The antibody Fv in these trials covered a surface of 8-oxo-dGTP diphosphatase, from an Acetobacteraceae bacterium, formed by several strands, the loops around them and a short stretch of helix. Leucines, prolines and aromatic rings lay there among acidic and basic side chains. The structures were computed, as was every verdict on whether a swap strengthened, weakened or maintained binding; nothing was measured.

Target sequence: MTSILLVSAALLINKNNQIIITQRPQGKPLAGLWEFPGGKVETGETPEEALQRELKEELNINALVKEMEPLSFASFTYPKFHLLMPLFVIRRWTGDLTPKENQALKAISLSELKNFDMPPADIPLIPLIESFLQNEIL

Starting design: VH: EVKLVESGGGLVKPGGSLKLSCTASGITFSHRSLSWVRQIPEKRLEWVASITDTLGIYYPDSVKGRFTISRDNVRNILYLQMSSLRSEDTALYYCARGYNLDYWGQGTLVTVSS VL: DIVMTQAAFSNPVTLGTSASISCRSTKSVPYTRRAAGFYWYLQKPGQSPQLLIYQVIHLASGVPDRFSSSGSGTDFTLRISRVEAEDVGVYYCAQSMDFRYTFGGGTKLEIK

Structure prediction before any mutation:
């Protein structure tokens, strides 16, 4: 029986239209992969509440649930669990974006996103992000 | 068109040194990890070094202290400095790009023989 | 230390039929919430290895859907439906952790 693992992830877009990604730090499994910020949804949380908590813990920012726009989700069956990972667009937050877990942090353009080593779950989101941002601009 | 091309292989005596290079065209190495993998003729693949885009460096015990991986992202070149070479280092050396090793070169042959 | 074990030869197959290739690891393959460090590579005669499948189940770009992979923990299987002559070669499983890779010994696919 495969359990569902629910992970919330953020497409943080700053005022320069750059996307925030973080790199898994040394000492963790698969260290060095770049990923959209976020984390596991714990018992008693909505995906948005979990993302708010994770962004404060990892990046020192406060993002209000009302500022989170759902974009799409990743859904994959892995050997030990089924991943369900909603991706939320966030354009506004308070606090200074500061890595708090020794992770590397980059603000990058959309066109650069394909050049990073990312987890297989994050990779399929890239064309969806591209489509979303193209429609906003046009 | 993506191409990875290794060079710098050759015949060397035990205890000797070689420096391998891998160049890329059609893609950039920036933001990607890079690896060296060797293949003993007609035998298994063996990973020998990796370097991340943030300069994390990894070696197996079999080459640690003897091999040094480095990269030049401006010129799009990956290097492997090999020293204190042994006969068991004889192999075809491939460079490979990314965490998934999604592109491989054709390999450069290193022969360590007296 | 994790060891990846494969039989050196598949059972010979007739063109157009299916084939299976097994891989067993001595320890569970590493994973995060978003990735599993398990791969299949194909080395065709006279060529470099090429990525076939990543993260256990995902086909690499350009790989036909007659290839599939399944498995969990320590036991993994690559399946090829409707084997074609171009599928001849050696199939390697691999695991990775922190950019450290371990390859299986390879399984040669043979056609009757």
């Amino acid at each position: 029986m495969t359990s569902i693992l629910l992970v919330s992830a953020a497409l943080l877009i700053n005022k320069n239209n750059q996307i925030i990604i973080t790199q898994r730090p040394q000492g963790k499994p698969l260290a060095g992969l770049w990923e959209f910020p976020g984390g596991k949804v714990e018992t008693g949380e909505t995906p948005e509440e979990a993302l708010q908590r994770e962004l404060k813990e990892e990046l020192n920012i406060n993002a209000l649930v009302k500022e989170m726009e759902p974009l799409s989700f990743a859904s994959f069956t892995y050997p030990k669990f089924h991943l369900l990972m909603p991706l939320f667009v966030i354009r506004r937050w308070t606090g200074d974006l500061t890595p708090k877990e020794n992770q590397a942090l980059k603000a990058i353009s959309l066109s650069e996103l394909k050049n990073f080593d990312m987890p297989p779950a994050d990779i399929p989101l890239i064309p969806l992000i591209e489509s979303f941002l193209q429609n906003e601009i046009l | 068109e993506v191409k990875l091309v290794e060079s710098g292989g050759g015949l060397v005596k035990p205890g000797g040194s070689l420096k391998l290079s891998c160049t890329a065209s059609g893609i950039t190495f920036s933001h990607r990890s890079l690896s060296w993998v060797r293949q003993i003729p007609e035998k298994r693949l063996e990973w020998v070094a990796s370097i991340t885009d943030t300069l994390g460096i990894y070696y197996p015990d079999s080459v640690k202290g003897r091999f040094t991986i480095s990269r030049d992202n401006v010129r799009n070149i990956l290097y492997l400095q090999m020293s204190s070479l042994r006969s068991e280092d004889t192999a075809l050396y491939y460079c490979a790009r990314g965490y998934n090793l999604d592109y491989w070169g054709q390999g450069t042959l290193v022969t360590v023989s007296s | 230390d994790i060891v990846m074990t494969q039989a050196a030869f598949s059972n010979p197959v007739t063109l157009g039929t299916s084939a299976s290739i097994s891989c067993r690891s001595t320890k569970s393959v590493p994973y995060t919430r978003r990735a599993a460090g398990f791969y299949w590579y194909l080395q065709k005669p006279g060529q470099s290895p090429q990525l076939l499948i990543y993260q256990v189940i995902h086909l690499a770009s350009g790989v036909p859907d007659r290839f599939s992979s399944s498995g969990s923990g320590t036991d993994f299987t690559l399946r090829i439906s409707r084997v074609e002559a171009e599928d001849v070669g050696v199939y390697y499983c691999a695991q990775s952790m922190d950019f450290r890779y371990t390859f299986g010994g390879g399984t040669k696919l043979e056609i009757k």

Heavy-chain residues carry the prefix H:, light-chain residues carry L:, and target residues have no prefix. Numbering runs sequentially along each chain rather than following an antibody scheme. Each trial was made from, and compared with, the best design so far, called the working design.

## Trial 1: H:G98A and H:Y99N

Together, H:G98A and H:Y99N in CDR-H3 were predicted to be severely damaging. H:Gly98 had only grazed Asp117, whereas H:Tyr99 had packed against Leu30, Leu33 and Asp117 and hydrogen-bonded to Asp117 through its backbone. The variant could not be placed reliably on the target. Losing the ring or crowding the glycine's position could each have been responsible, and the starting design was kept.

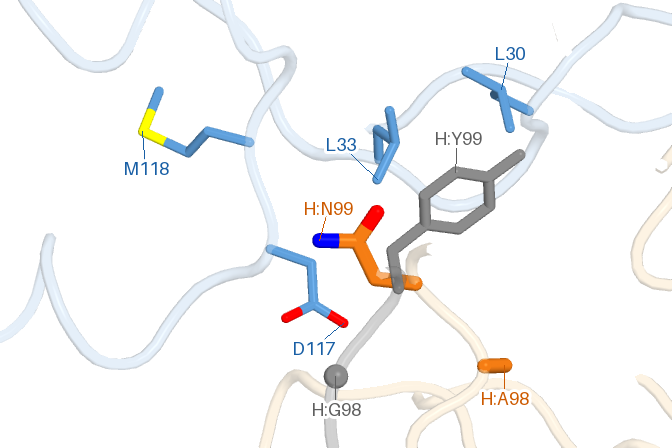
H:G98A and H:Y99N beside Leu30, Leu33 and Asp117, with old side chains gray, new ones orange and target residues blue. Dashes in these pictures mark polar contacts in a single prediction; the description keeps to bonds found in a majority of the models.

## Trial 2: L:P30Q

With L:P30Q in CDR-L1, computed binding stayed about level. Neither proline nor glutamine touched the target consistently, which probably explains the tolerance. Contacts shifted elsewhere, including a new hydrogen bond from L:Arg33 to the Gly38 backbone, without a net benefit. Proline stayed.

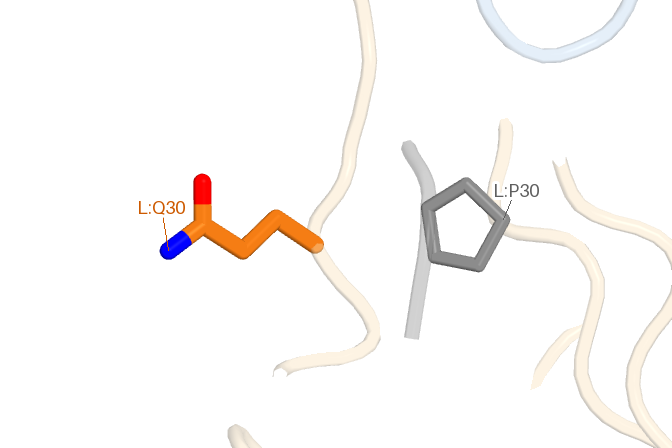
L:P30Q, with the old binder laid onto the new pose and no target residue near enough to draw.

## Trial 3: H:S33W and L:F99S

The pairing of H:S33W in CDR-H1 with L:F99S in CDR-L3 was predicted to stabilize the complex. H:Trp33 gave up the serine's side-chain hydrogen bond to Asp117, kept the backbone one and packed on Gly32. L:Ser99 replaced the phenylalanine's packing on Ala31 and Gly32 with a hydrogen bond to the Ala31 backbone.

In effect, the ring against Gly32 now came from the other chain. A glycine leaves its backbone exposed for a flat ring to rest on, though neither swap could be credited alone. Both entered the working design.

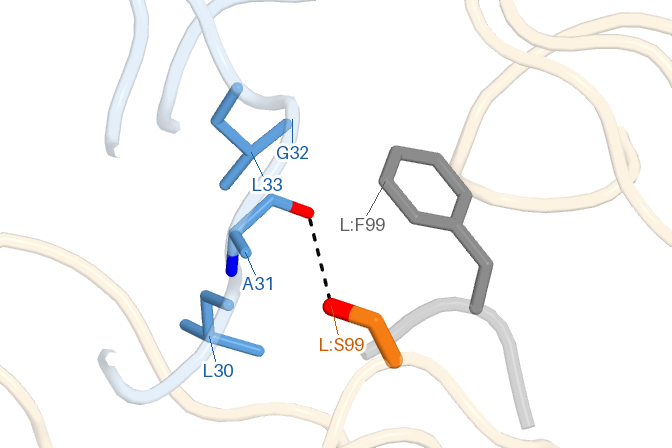
L:F99S beside Leu30, Ala31, Gly32 and Leu33.

## Trial 4: L:R33L and L:R34I

When L:R33L and L:R34I were made in CDR-L1, computed binding went down. L:Arg33 had lain against Leu5, Val7 and Lys40, while the leucine touched Leu83 instead. L:Arg34 had formed salt bridges with Glu35 and Asp122, hydrogen-bonded to the Phe36 backbone and packed on Met85 and Pro119. Isoleucine, which has no charge or side-chain donor, packed on Arg24 and Leu30. Losing that polar network was a plausible cause, and the pair was dropped.

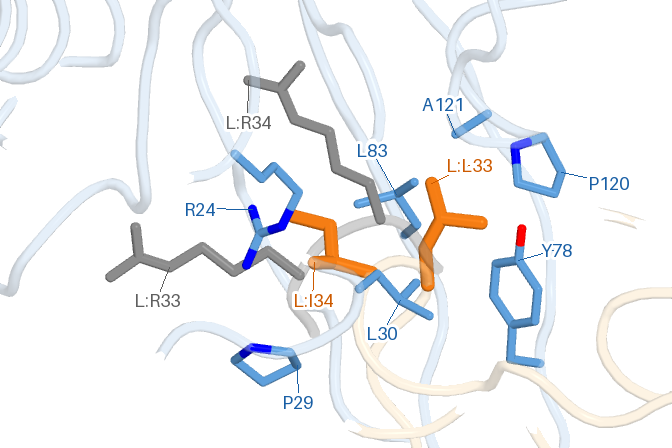
L:R33L and L:R34I among Arg24, Leu30, Leu83 and Pro120.

## Trial 5: H:Y99L

On its own, H:Y99L was predicted to be harmful. Leucine kept the backbone hydrogen bond to Asp117 and packed on Gly32, Leu33 and Asp117, but no longer reached Leu30. The bond from L:Ser99 to Ala31 also disappeared. A greasy side chain was apparently not enough, and the tyrosine's longer, flatter shape seemed to fit this patch better. Tyrosine was retained.

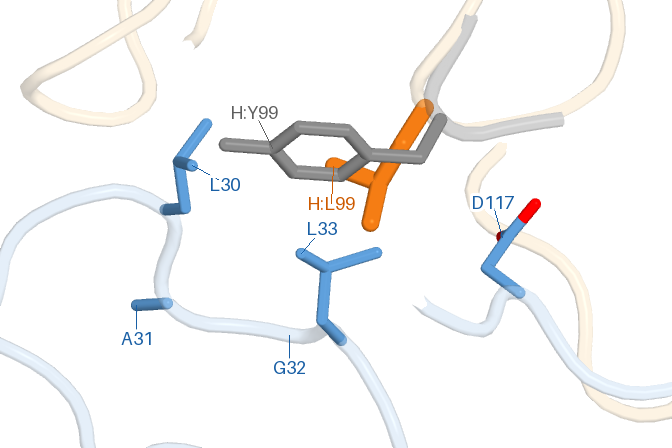
H:Y99L against Leu30, Gly32, Leu33 and Asp117.

## Trial 6: L:R33E

The charge reversal L:R33E was predicted to be advantageous. Glutamate preserved the arginine's packing on the strand residues Leu5, Val7 and Lys40 and added a salt bridge to Lys40. Nearby, L:Ala35 gained contact with Pro119. Arginine had put a positive charge beside a lysine, so the gain may have come from relieving repulsion, adding attraction or both. L:Glu33 joined the working design.

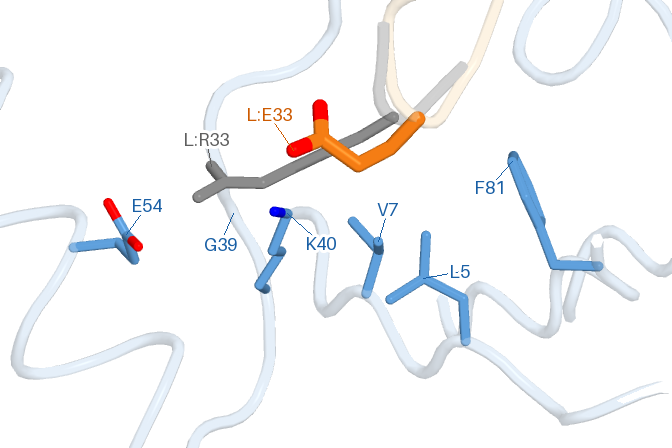
L:R33E next to Leu5, Val7 and Lys40.

## Trial 7: H:S30D and L:R34A

Combining H:S30D in CDR-H1 with L:R34A was predicted to destabilize the complex. Serine and aspartate alike only brushed Asn115. L:Ala34 kept a backbone hydrogen bond to Tyr78 and contact with Pro119, but lost the arginine's links to Glu35, Phe36, Met85 and Asp122.

L:Glu33 also left Lys40 and paired with Arg24, coming close to the like charge of Glu35. This suggested that L:Arg34 helped to position the loop, although it had not been changed alone. Neither swap was kept.

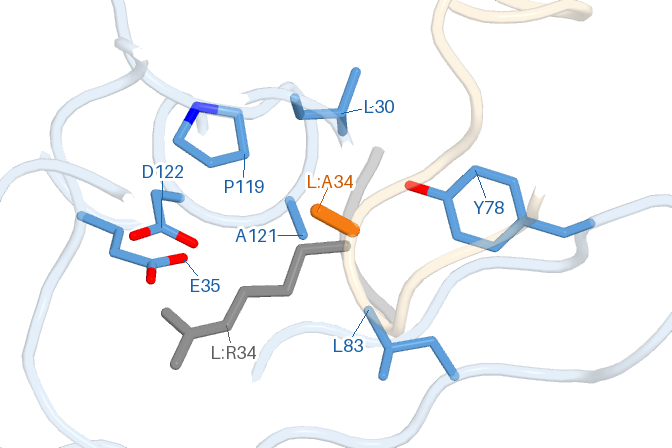
L:R34A near Glu35, Tyr78, Pro119 and Asp122.

## Trial 8: H:Y58R and L:R34S

H:Y58R in CDR-H2, made with L:R34S, sent computed binding down. H:Arg58 still hydrogen-bonded to Gln26, though without the tyrosine's packing. L:Ser34 held on to Pro119 alone, losing the Asp122 salt bridge and the bonds to Phe36 and Tyr78. Serine is polar, but it lacks arginine's reach and charge, which made this the likelier source of the loss. The working design stood.

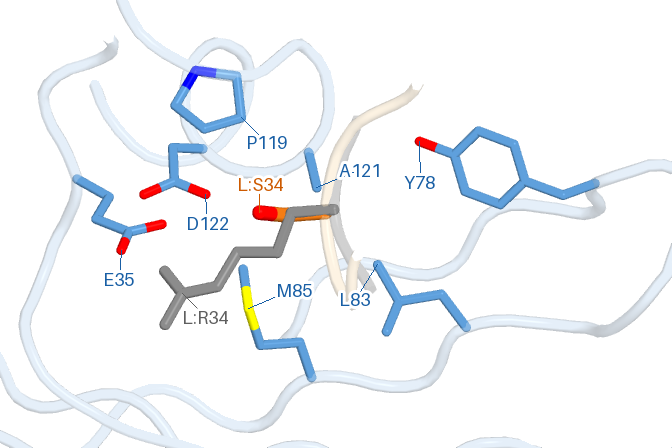
L:R34S near Glu35, Met85, Pro119 and Asp122.

## Trial 9: H:Y58Q and L:A35Y

After H:Y58Q and the CDR-L1 swap L:A35Y, computed binding fell sharply. H:Gln58 scarcely met Gln26, where tyrosine had both packed and hydrogen-bonded. L:Tyr35 extended the alanine's contact with Pro119 to Leu30 and Leu33, but L:Thr32 lost Arg24, and L:His58 lost Tyr78 and Pro120. The bulky ring may have pushed the light chain out of position despite touching more of the target. Both swaps were discarded.

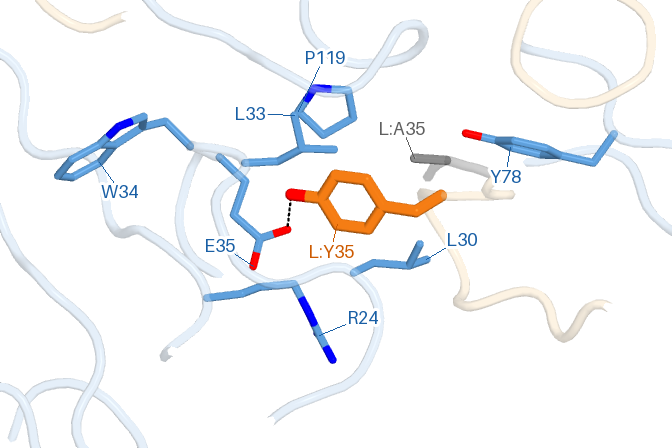
L:A35Y among Arg24, Leu30, Leu33 and Pro119.

## Trial 10: H:Y58N

The single swap H:Y58N was predicted to be harmless. The shorter asparagine hardly reached Gln26, giving up both the hydrogen bond and the packing. Those contacts therefore seemed to be worth little, which pointed to L:Tyr35 as the more probable problem in trial 9. With no gain, the swap was not adopted.

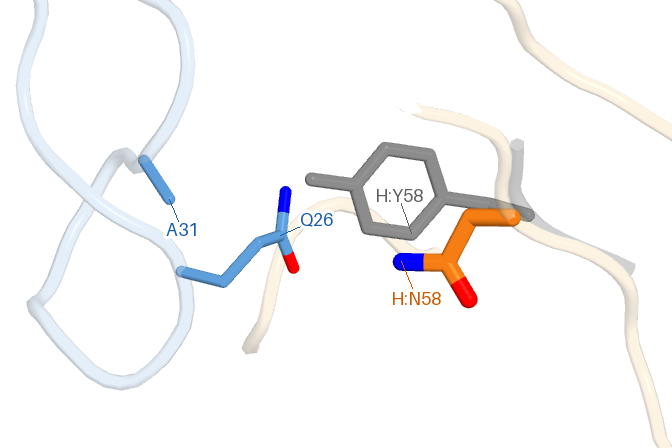
H:Y58N near Gln26 and Ala31.

## Trial 11: L:E33A and L:S99G

Trimming two side chains with L:E33A and L:S99G left computed binding essentially unchanged. L:Ala33 lost the Lys40 salt bridge and only skimmed Leu5, Val7 and their neighbors. L:Gly99 lost the hydrogen bond to Ala31. Unless the swaps offset each other, neither bond was essential, and trial 6 may have owed more to removing arginine than to installing glutamate. The working design remained as it was.

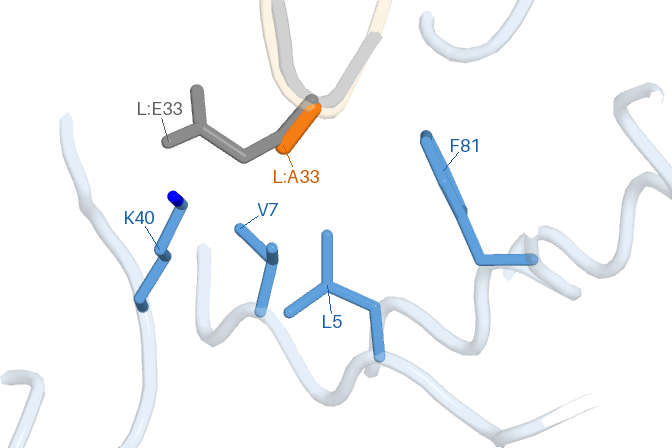
L:E33A beside Leu5, Val7, Lys40 and Phe81.

## Trial 12: H:G98R and L:E33Y

Introducing H:G98R with L:E33Y was predicted to be very harmful. No dependable pose emerged, so there were no new contacts to compare with the glycine's light touch on Asp117 or the glutamate's pairing with Lys40. An arginine near Asp117 might look attractive, but it needs far more room than glycine. The tyrosine could also have been too bulky, and neither was carried forward.

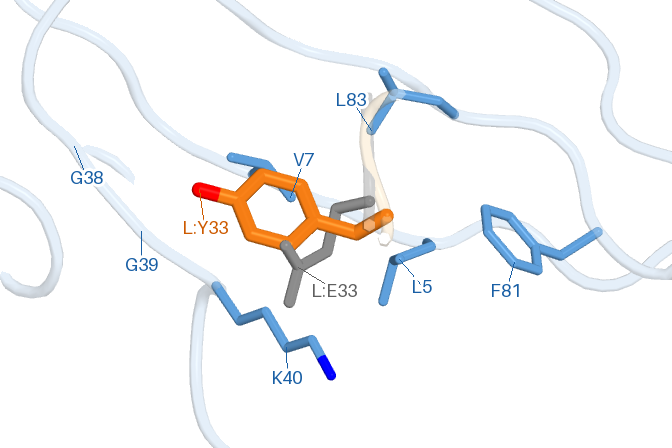
L:E33Y near Leu5, Val7, Lys40 and Leu83.

## Trial 13: H:W33H

H:W33H was predicted to be tolerated. The smaller ring no longer packed on Gly32, and a salt bridge from H:Asp53 to Lys106 was lost, but the backbone hydrogen bond to Asp117 survived. That bond needs no particular side chain, which may explain why the position was forgiving. Tryptophan remained.

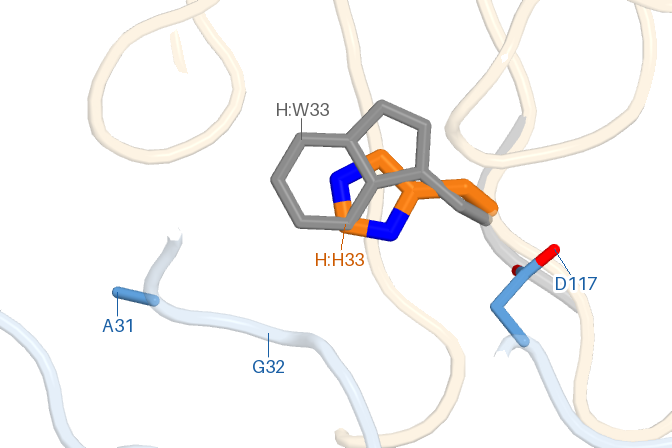
H:W33H beside Ala31, Gly32 and Asp117.

## Trial 14: H:Y58F and L:A35M

The swaps H:Y58F and L:A35M were predicted to destabilize the complex. H:Phe58 still packed on Gln26 but had no hydroxyl for the hydrogen bond. L:Met35 reached beyond Pro119 to Leu30, Leu33 and Pro120, while L:His58 lost its bond to Tyr78. Because trial 10 had shed both that bond and the Gln26 bond without penalty, crowding by methionine was the more plausible explanation. The pair was set aside.

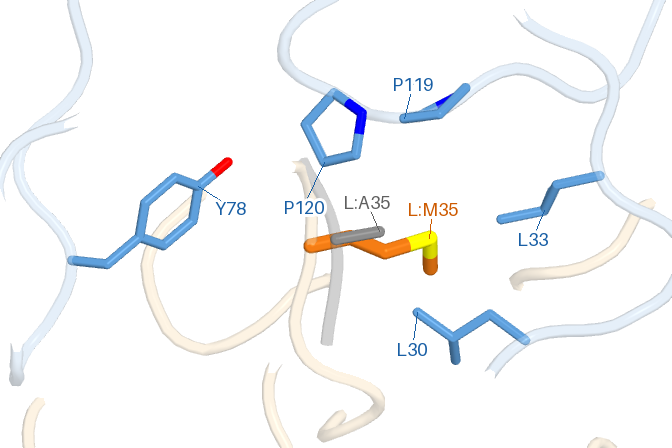
L:A35M among Leu30, Leu33, Pro119 and Pro120.

## Trial 15: H:Y58R and L:S96V

With H:Y58R and the CDR-L3 swap L:S96V, computed binding went up. Arginine, with its long stem and hydrogen-bonding tip, reproduced both of the tyrosine's contacts with Gln26. Valine, like serine, only just touched Leu30. Elsewhere, L:Arg34 gained packing on Ala121 and L:Ile57 on Pro79, while L:Ser99 lost its bond to Ala31. The contacts did not clearly explain the gain, though valine may have steadied the neighboring loops. Both swaps passed into the working design.

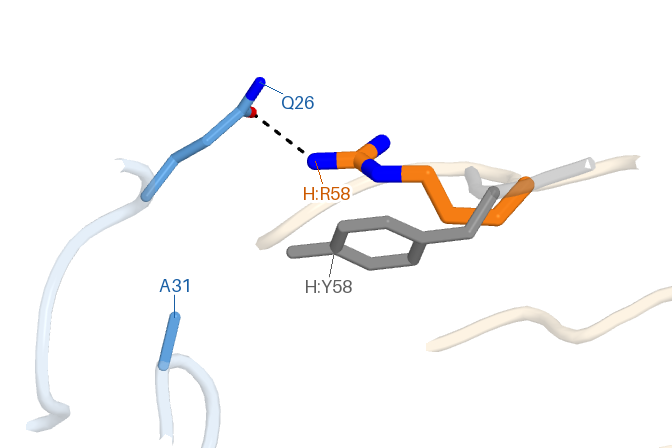
H:Y58R beside Gln26 and Ala31.

## Trial 16: H:W33S and H:R58Y

Restoring two starting residues through H:W33S and H:R58Y made no appreciable difference to computed binding. H:Ser33 lost the Gly32 packing but kept the backbone bond to Asp117, and H:Tyr58 engaged Gln26 as arginine had. This hinted that the gains in trials 3 and 15 owed more to L:F99S and L:S96V, although neither was tested alone. The working design kept tryptophan and arginine.

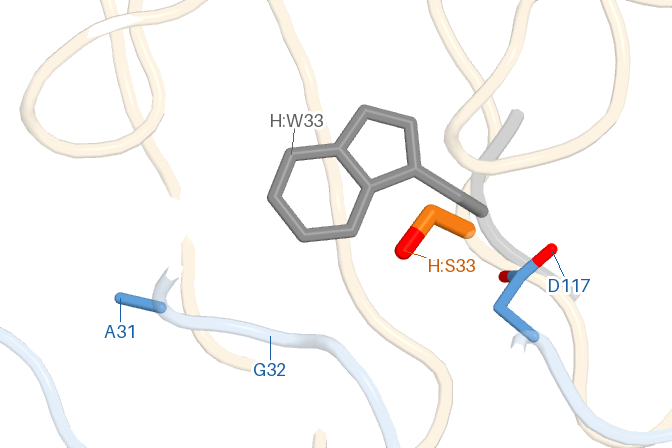
H:W33S beside Ala31, Gly32 and Asp117.

## Trial 17: H:G98P and L:E33L

Making H:G98P alongside L:E33L was predicted to destabilize the complex greatly. L:Leu33 kept the packing on Leu5, Val7 and Lys40 without the salt bridge. H:Pro98 made no lasting target contact, and both H:Trp33 and H:Tyr99 came away from Gly32. Since the salt bridge had seemed dispensable in trial 11, the likelier cause was that rigid proline distorted CDR-H3. The swaps were not kept.

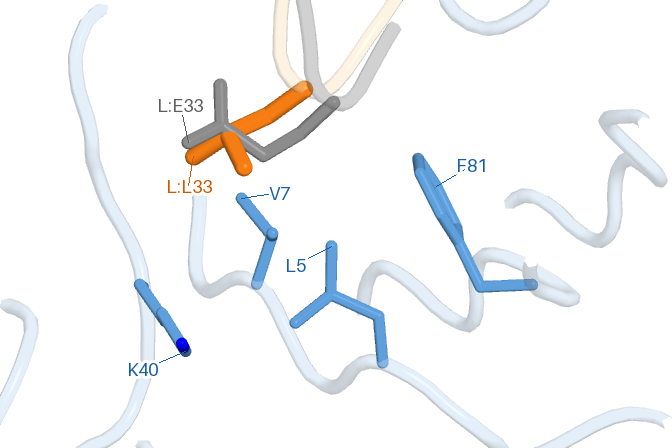
L:E33L against Leu5, Val7, Lys40 and Phe81.

## The final design

The best design overall came from trial 15 and carried H:S33W, H:Y58R, L:R33E, L:S96V and L:F99S. Its computed binding was far above that of the starting design, and its interface was modelled with confidence.

Final design: VH: EVKLVESGGGLVKPGGSLKLSCTASGITFSHRWLSWVRQIPEKRLEWVASITDTLGIRYPDSVKGRFTISRDNVRNILYLQMSSLRSEDTALYYCARGYNLDYWGQGTLVTVSS VL: DIVMTQAAFSNPVTLGTSASISCRSTKSVPYTERAAGFYWYLQKPGQSPQLLIYQVIHLASGVPDRFSSSGSGTDFTLRISRVEAEDVGVYYCAQVMDSRYTFGGGTKLEIK

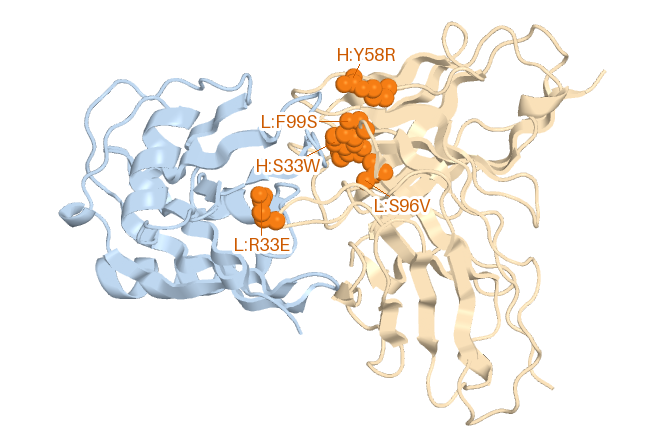
The whole final complex, with the target pale blue, the binder pale orange and side chains that differ from the start as orange spheres.

## What the target wanted from a binder

The predictions favored a long, positive side chain at L:34, where arginine lay against Glu35 and paired with Asp122. They also favored tyrosine over leucine at H:99, covering Leu30 and Leu33. Asp117 was held by backbone hydrogen bonds from H:33 and H:99 and by a salt bridge from the untested H:Arg32.

Beside Lys40, glutamate at L:33 was preferred to arginine, and alanine appeared to serve about as well. Valine at L:96 and serine at L:99 accompanied predicted gains, while H:33, H:58 and L:30 accepted varied side chains.

The predictions argued against replacing L:Arg34, enlarging L:Ala35 or putting any of the tested side chains in place of H:Gly98, though each of these was tried only alongside another swap. On this surface they favored matched charges and small residues where space seemed tight over simply adding bulk to touch more of the target.